Substitutions in a minibinder against a DUF6174 domain-containing protein

The target is a DUF6174 domain-containing protein from Cyanophyceae.

Target sequence: MQRNKQLWAKQKISKYRYTLRRSCFCLPKSTEPVRIAVRNGKVTSMVAASNGQPVNREDFAKYDLIAKLFEIVEDAICASQQRFAIAKKAYRLSVTYHPTLGYPTKIDIDYNKQMADEEIFLTIENLQPLK

Starting binder: SNLEEREERYYVRKMKRILKYLERVEKKYPNLPKKQRKAIKKGIILAKYWLGLPKHNIKFDDRLAQYKKMLIILKKQIRIIRKYLKEN

Computed backbone of the complex, before any changes:
């Protein structure tokens, strides 16, 4: 994780677009892929990848920046109470990283073996720098 | 390929069994607490969504990956429902 976080930071990519897919025990529309554009640390566009229509950004606020994806992984490894929201240590965690760019490409989490709706699966694809 | 079709059929069959189970539980236990009733309804909605998904708009590897993830999620939900029913 730390090596990949440093690799991502070295890219100095402040303007990029990527596709995020989330699988969870949630409404089916929340599992459809979204295309996210980020400029200088801020989300500038979030649309459904299938048709380009705007989506509710609040549904994806936890996952809408690569930096936030690293935070989710860090929290899943070592539960931190320092952030405003209470962080959870994961029961099960699996992460795959882009081999040259370092950002997470797959994050599979189960926060609690004994409770439903504690699973989340994230896929990050097609990250492209923007002009 | 024939291997891809067989693998997908396997996951589709498992999803169909999950849907049948959830529908039976919803019918047999109409007086479950609100939390359990909502979880059963959500599970039915998710299972029906994935069983009805048009294949031509999604690559096989992507469809298969999603079936696997949703099965993990739904199987955990079923395990928790079964535990609740056994204890109550």
């Amino acid at each position: 994780m730390q090596r990949n976080k440093q690799l991502w930071a070295k890219q100095k990519i402040s303007k990029y677009r990527y596709t995020l897919r989330r699988s969870c025990f949630c409404l089916p529309k929340s599992t459809e892929p979204v295309r996210i554009a980020v400029r200088n640390g801020k989300v500038t566009s979030m649309v459904a990848a299938s048709n380009g229509q705007p989506v509710n950004r609040e549904d994806f606020a936890k996952y809408d920046l690569i930096a936030k994806l690293f935070e989710i992984v860090e929290d899943a490894i070592c539960a931190s109470q320092q952030r405003f929201a209470i962080a959870k240590k994961a029961y099960r965690l699996s992460v795959t990283y882009h081999p040259t760019l370092g950002y997470p490409t797959k994050i599979d989490i189960d926060y609690n073996k004994q409770m439903a709706d504690e699973e989340i699966f994230l896929t990050i694809e097609n990250l492209q720098p923007l002009k | 390929s024939n291997l891809e079709e067989r693998e997908e059929r396997y996951y589709v069959r498992k999803m169909k069994r999950i849907l049948k189970y959830l529908e039976r539980v919803e019918k047999k236990y109409p007086n479950l607490p609100k939390k359990q009733r909502k979880a059963i309804k959500k599970g039915i909605i998710l299972a029906k969504y994935w069983l009805g998904l048009p294949k031509h708009n999604i690559k096989f590897d992507d469809r298969l990956a999603q079936y696997k993830k949703m099965l993990i999620i739904l199987k955990k939900q079923i395990r928790i429902i079964r535990k609740y029913l056994k204890e109550n």

All structures and outcomes here are computed predictions, not measurements.

Step 1. Does the Y49K variant lose or gain predicted affinity relative to the incumbent, the best design so far?

Result: It loses affinity in the prediction. Y49, in the binder's second helix, rests against target P28, while the variant cannot be placed confidently. A flat ring probably suits that proline better than a flexible, charged chain.

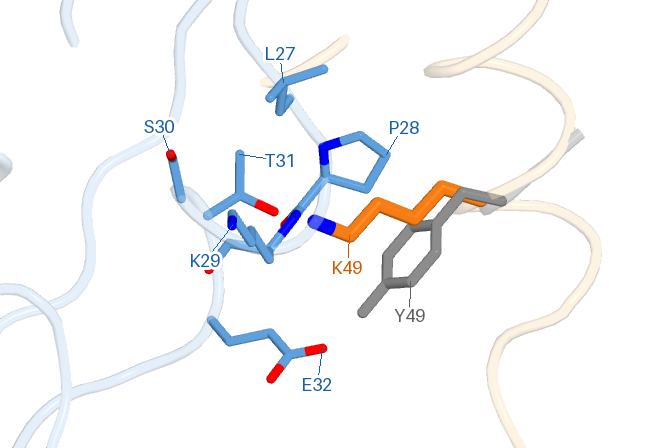
Y49K overlaid on the earlier pose near target P28, with the old side chain gray, the new one orange and target residues blue. Only one of the repeated predictions is pictured each time, with dashes for its possible hydrogen bonds; the text follows the consensus of the predictions, so the two can differ.

Step 2. Is predicted binding worse or better with A39P, K69Q and R79Q?

Result: Worse, with no reliable pose. In the incumbent, A39 grazes target F25, while in the third helix K69 lies against target S23 and F121 and R79 brushes target K113. Proline might disturb the second helix, but the three effects cannot be separated.

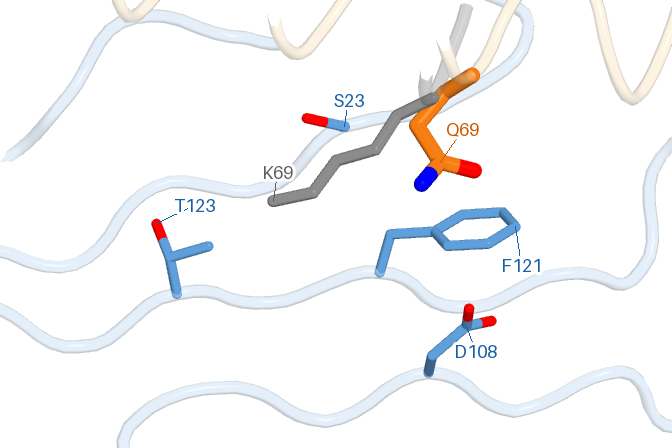
K69Q beside target S23, D108, F121 and T123.

Step 3. Does the variant with K42I and I45Y show enhanced predicted affinity over the incumbent?

Result: No, diminished, and its placement is uncertain. Binder K42 packs against target F25 and C26 and hydrogen-bonds to the F25 backbone, while binder I45 touches target P28. Isoleucine cannot make that bond, and tyrosine may be too bulky.

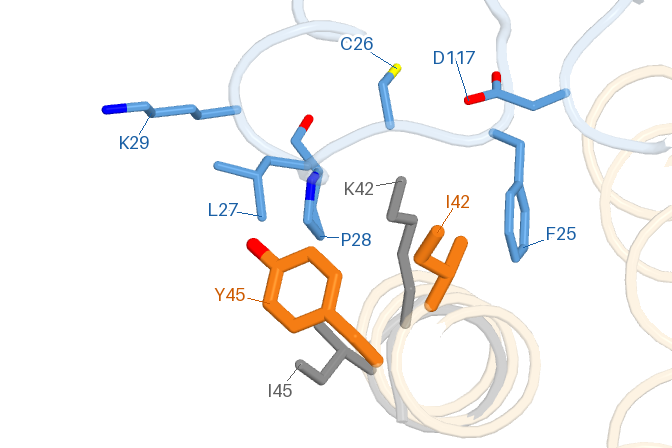
K42I and I45Y overlaid on the earlier pose, near target F25, C26 and P28.

Step 4. Do Y49R and Q66A weaken or strengthen modelled binding?

Result: They weaken it, leaving no dependable pose. The binder gives up both the ring against target P28 and the third-helix glutamine that hydrogen-bonds to target S23. Either loss could matter.

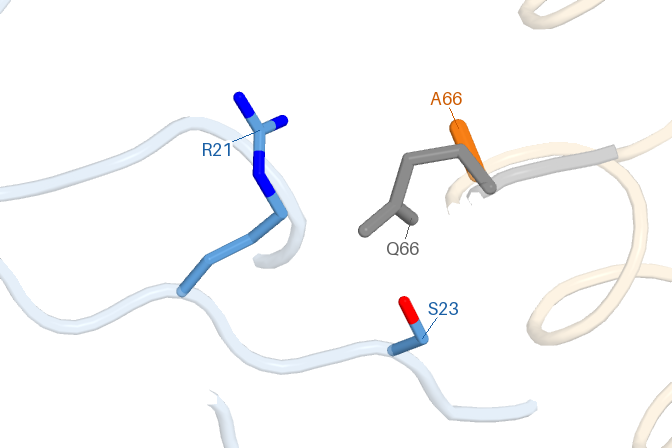
Q66A overlaid on the earlier pose, near target R21 and S23.

Step 5. If R79D goes into the binder, is the predicted complex more or less stable?

Result: Less stable, with no convincing placement. Binder R79 only brushes target K113, so the contacts do not explain this. An acid near a lysine looks attractive, but perhaps arginine's reach matters more.

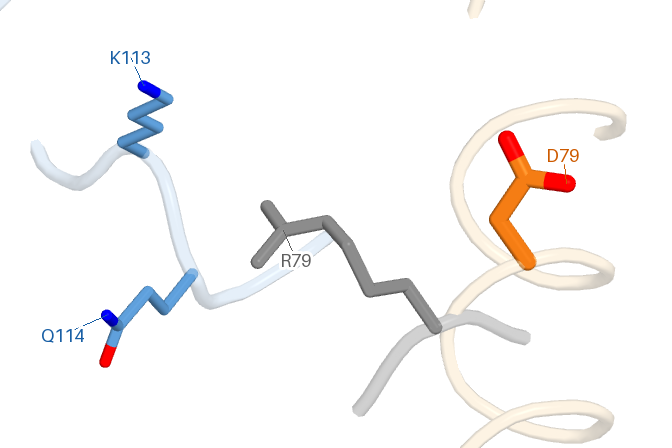
R79D near target K113 and Q114.

Step 6. True or false: relative to the incumbent, I73R is predicted to favor binding.

Result: False; it is expected to disfavor binding, and the pose becomes uncertain. I73, in the binder's third helix, nestles against target C24, F25 and F121. Burying a charge in this nonpolar patch is probably costly.

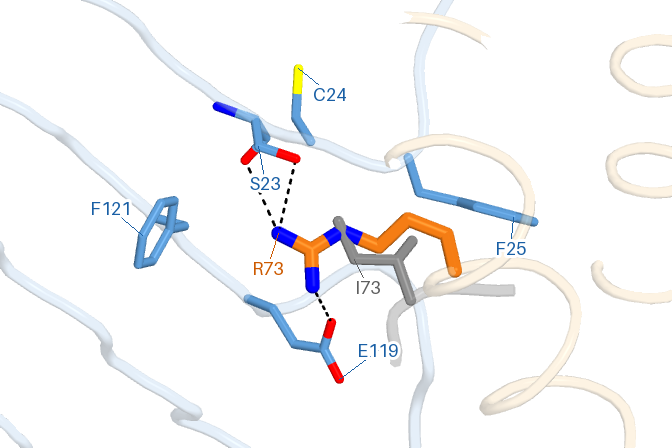
I73R among target C24, F25 and F121.

Step 7. With H56R and I72Y, does the binder lose or gain predicted affinity?

Result: It gains affinity in the model and becomes the incumbent. Like the isoleucine, Y72 packs against target F121, but it also reaches target D110 and hydrogen-bonds to it. Binder K76 stops packing against target E119. Binder loop position 56 makes no lasting contact before or after, so tyrosine is the likelier contributor, though it is not tested alone.

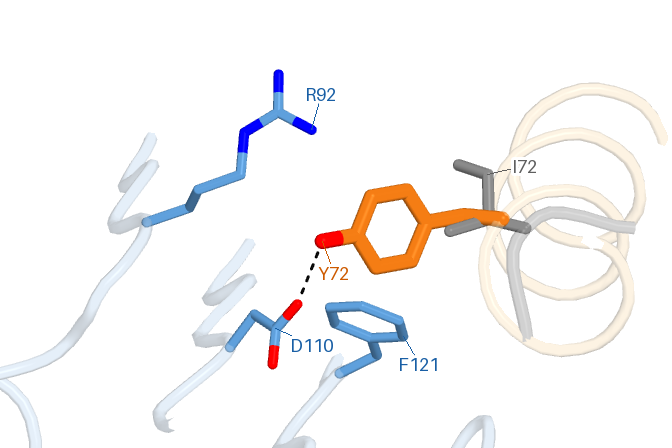
I72Y beside target R92, D110 and F121.

Step 8. Is predicted binding worse or better with D62R and Q66E?

Result: Much worse, with no trustworthy pose. Binder D62 sits near the like-charged target E125, so arginine looks helpful there. However, Q66E turns the amide that bonds to target S23 into an acid, which may outweigh any benefit.

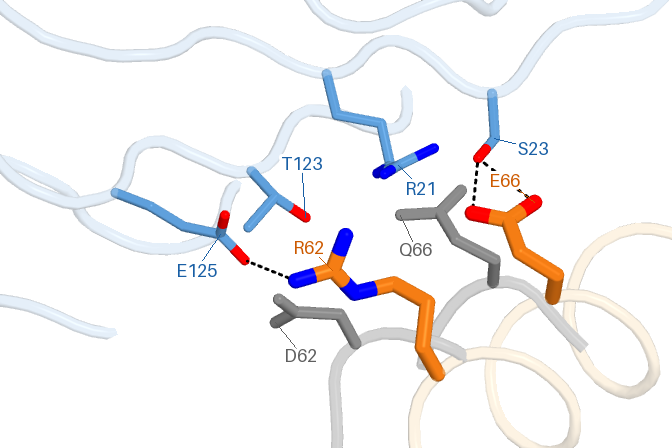
D62R and Q66E near target R21, S23 and E125.

Step 9. Do K42L, L46V and Y49H enhance predicted affinity over the incumbent?

Result: Yes, and all three are carried forward. L42 keeps the lysine's packing against target F25 and C26 and adds L27, plausibly suiting this nonpolar loop. The smaller V46 gives up target F25 and P28 and only grazes C26, while H49 keeps a ring on P28. Binder K76 regains its packing with target E119, and binder Q77 loses target A116. No substitution can be credited individually.

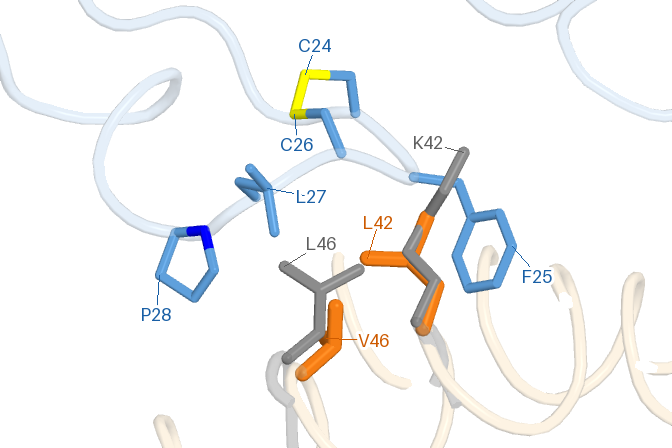
K42L and L46V along target F25, C26, L27 and P28.

Step 10. Does K69P weaken or strengthen modelled binding?

Result: It strengthens it and joins the incumbent. Binder K69 by now has a salt bridge to target D108 and a hydrogen bond to target T123. Proline gives up both but keeps the packing against target S23 and F121, while binder I80 loses target M115. The contacts do not explain the gain; perhaps a compact, rigid ring fits here.

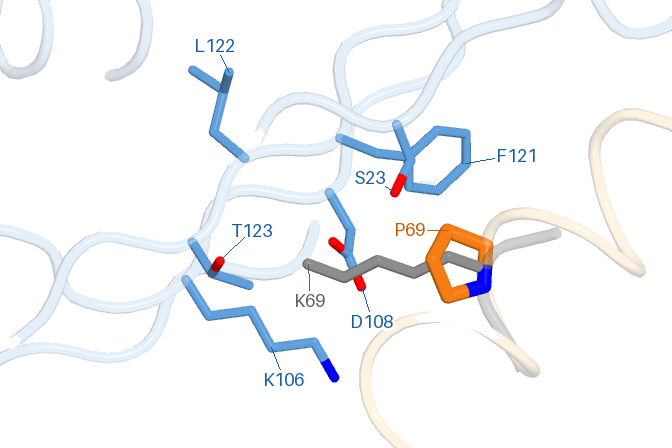
K69P near target S23, D108, F121 and T123.

Step 11. With G43A and I45K, is the predicted complex more or less stable?

Result: Far less stable. A43 presses on target F25, which glycine only grazes, and K45 loses isoleucine's contact with target P28. The binder shifts: its V46 and H49 pick up contacts on the target loop, but its L42 loses F25, C26 and L27. Crowding at 43 or lost packing at 45 could be responsible.

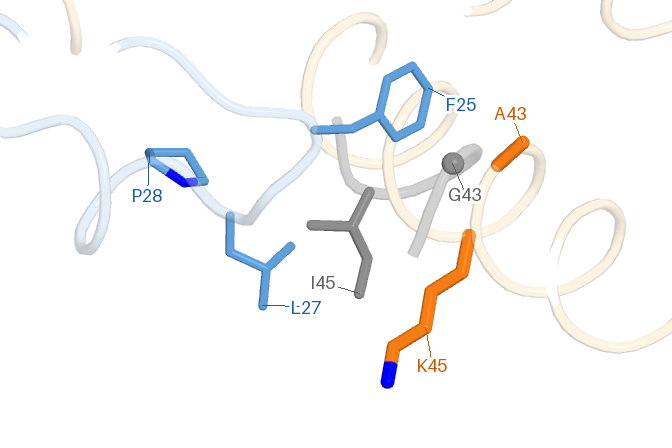
G43A and I45K near target F25, L27 and P28.

Step 12. True or false: I45N, P69I and K76F are predicted to favor binding.

Result: False; they are expected to disfavor it strongly, and no clear pose emerges. Binder K76 forms salt bridges with target D110 and E119 and hydrogen bonds to the backbone of N112 and M115, none of which phenylalanine's ring can make. The other substitutions may also disturb packing against target P28, S23 and F121.

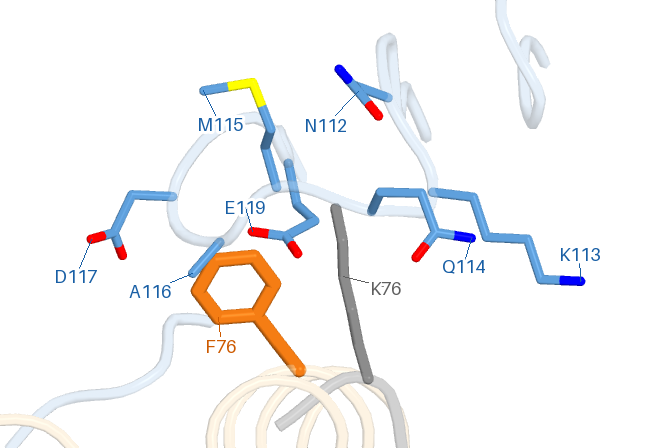
K76F overlaid on the earlier pose, near target N112, M115 and E119.

Step 13. Does the variant with L74N and R79I lose or gain predicted affinity?

Result: It loses heavily and cannot be positioned reliably. Binder L74 packs against target F25, and binder R79 now hydrogen-bonds to the backbone of target K113. Making the first polar and the second nonpolar probably mismatches both sites.

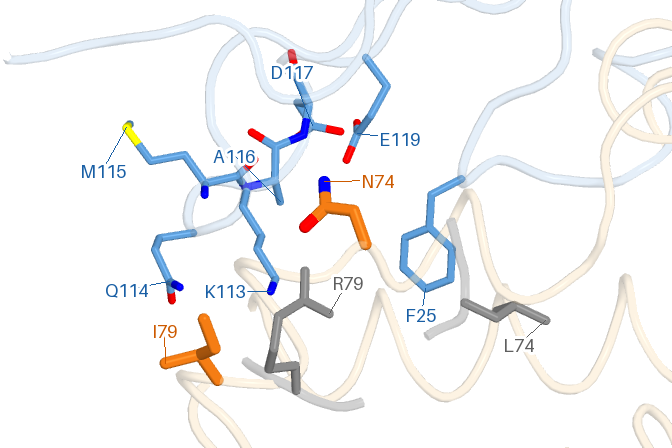
L74N and R79I overlaid on the earlier pose, near target F25 and K113.

Step 14. Is predicted binding worse or better with W50Y and A65E?

Result: Better, and both are kept. Neither original residue touches the target consistently. Y50 now brushes target T31, E65 forms a salt bridge with target K106, and binder M70 comes to rest against target C24. The new charge pair is a plausible cause, though it is not isolated.

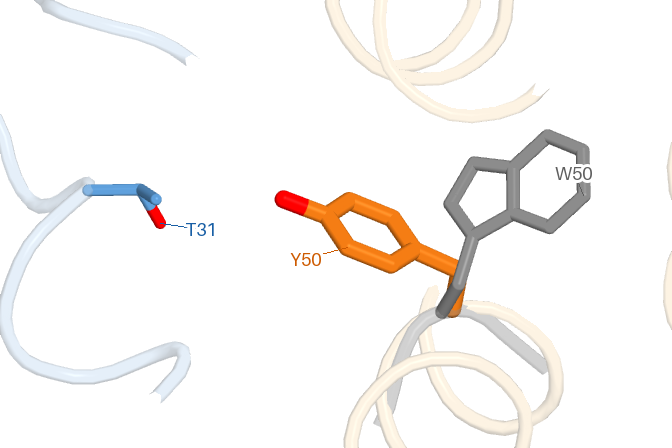
W50Y near target T31.

Step 15. Does the Q66L variant show enhanced predicted affinity over the incumbent?

Result: No, greatly diminished. Binder Q66 now both packs against target R21 and hydrogen-bonds to it, and leucine keeps only the packing. The pose shifts, separating binder M70 from target C24, binder I80 from target Q114, and binder D62 from target E125. The amide seems to help hold the third helix in position.

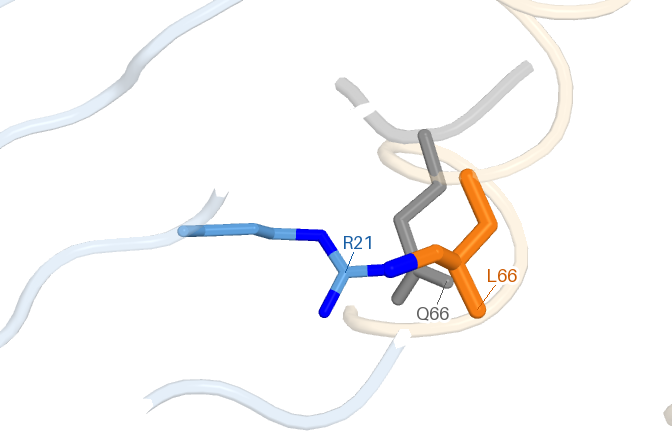
Q66L beside target R21.

Step 16. Do Q66E and K83R weaken or strengthen modelled binding?

Result: They weaken it sharply, leaving the pose unresolved. Binder K83 only grazes target Q114. Glutamate at 66 could in principle pair with target R21, yet both variants carrying it fare badly. That suggests a preference for the neutral amide, although Q66E is never tested alone.

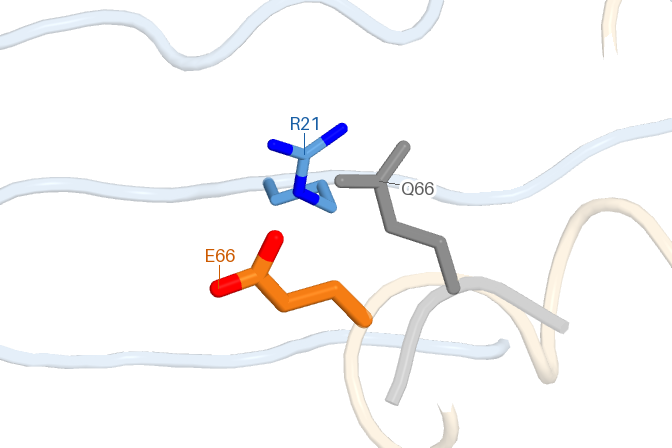
Q66E overlaid on the earlier pose, near target R21.

Step 17. With G43N, Y72T and I73V, is the predicted complex more or less stable?

Result: Much less stable, with no credible placement. Threonine is probably too short to replace Y72's packing against target R92, D110 and F121 or its hydrogen bond to D110. Valine offers less surface to target C24, F25 and F121, and asparagine may crowd F25.

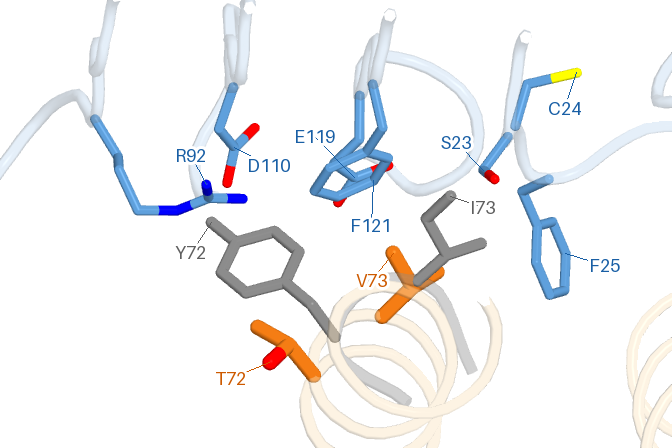
Y72T and I73V near target F25, R92, D110 and F121.

Step 18. True or false: I73V and Q77I are predicted to favor binding.

Result: False; they are expected to disfavor it strongly, and the pose is again doubtful. Binder I73 and Q77 both lie against target F25. Trimming one and branching the other may spoil the fit, even though both new residues are nonpolar.

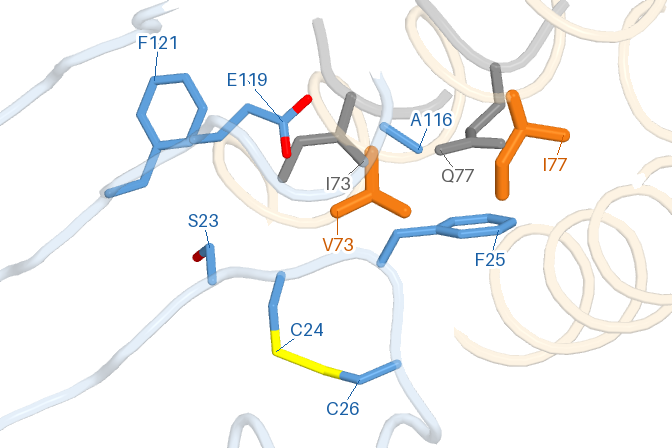
I73V and Q77I overlaid on the earlier pose, near target C24, F25 and F121.

The best design comes from step 14 and carries K42L, L46V, Y49H, W50Y, H56R, A65E, K69P and I72Y. Its interface is confidently modelled, and its predicted binding is far better than the starting binder's.

Final binder: SNLEEREERYYVRKMKRILKYLERVEKKYPNLPKKQRKAIKLGIIVAKHYLGLPKRNIKFDDRLEQYKPMLYILKKQIRIIRKYLKEN

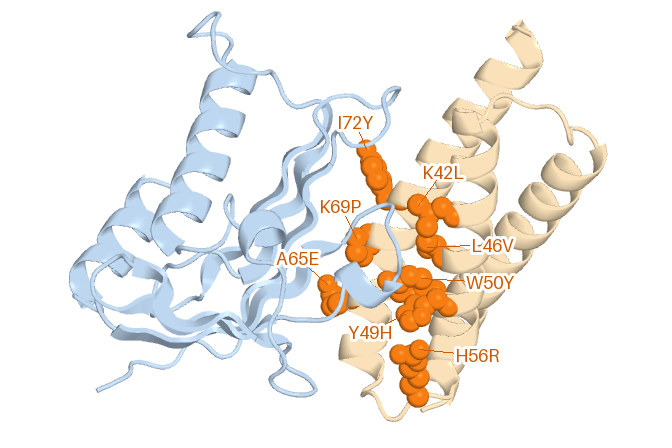
The whole final complex, with the target pale blue, the binder pale orange and side chains that differ from the start as orange spheres.

The predictions favor a close, largely nonpolar fit around target C24 to P28 and F121. On the binder, that means leucine at 42 and 74, isoleucine at 45 and 73, a ring at 49 and proline at 69, supported by M70 and Q77.

Around this core, they favor matched polar partners: binder E65 for target K106, the Q66 amide for target R21, the Y72 hydroxyl for target D110, K76 for target D110, E119 and the nearby backbone, and R79 for the target K113 backbone. Binder I80 covers target Q114 to A116.

The clearest things to avoid, each tested alone, are lysine at 49, leucine at 66, arginine at 73 and aspartate at 79. Enlarging G43, replacing I45 or K76, and shrinking Y72 or I73 also look unfavorable in the predictions, though only combined substitutions support this.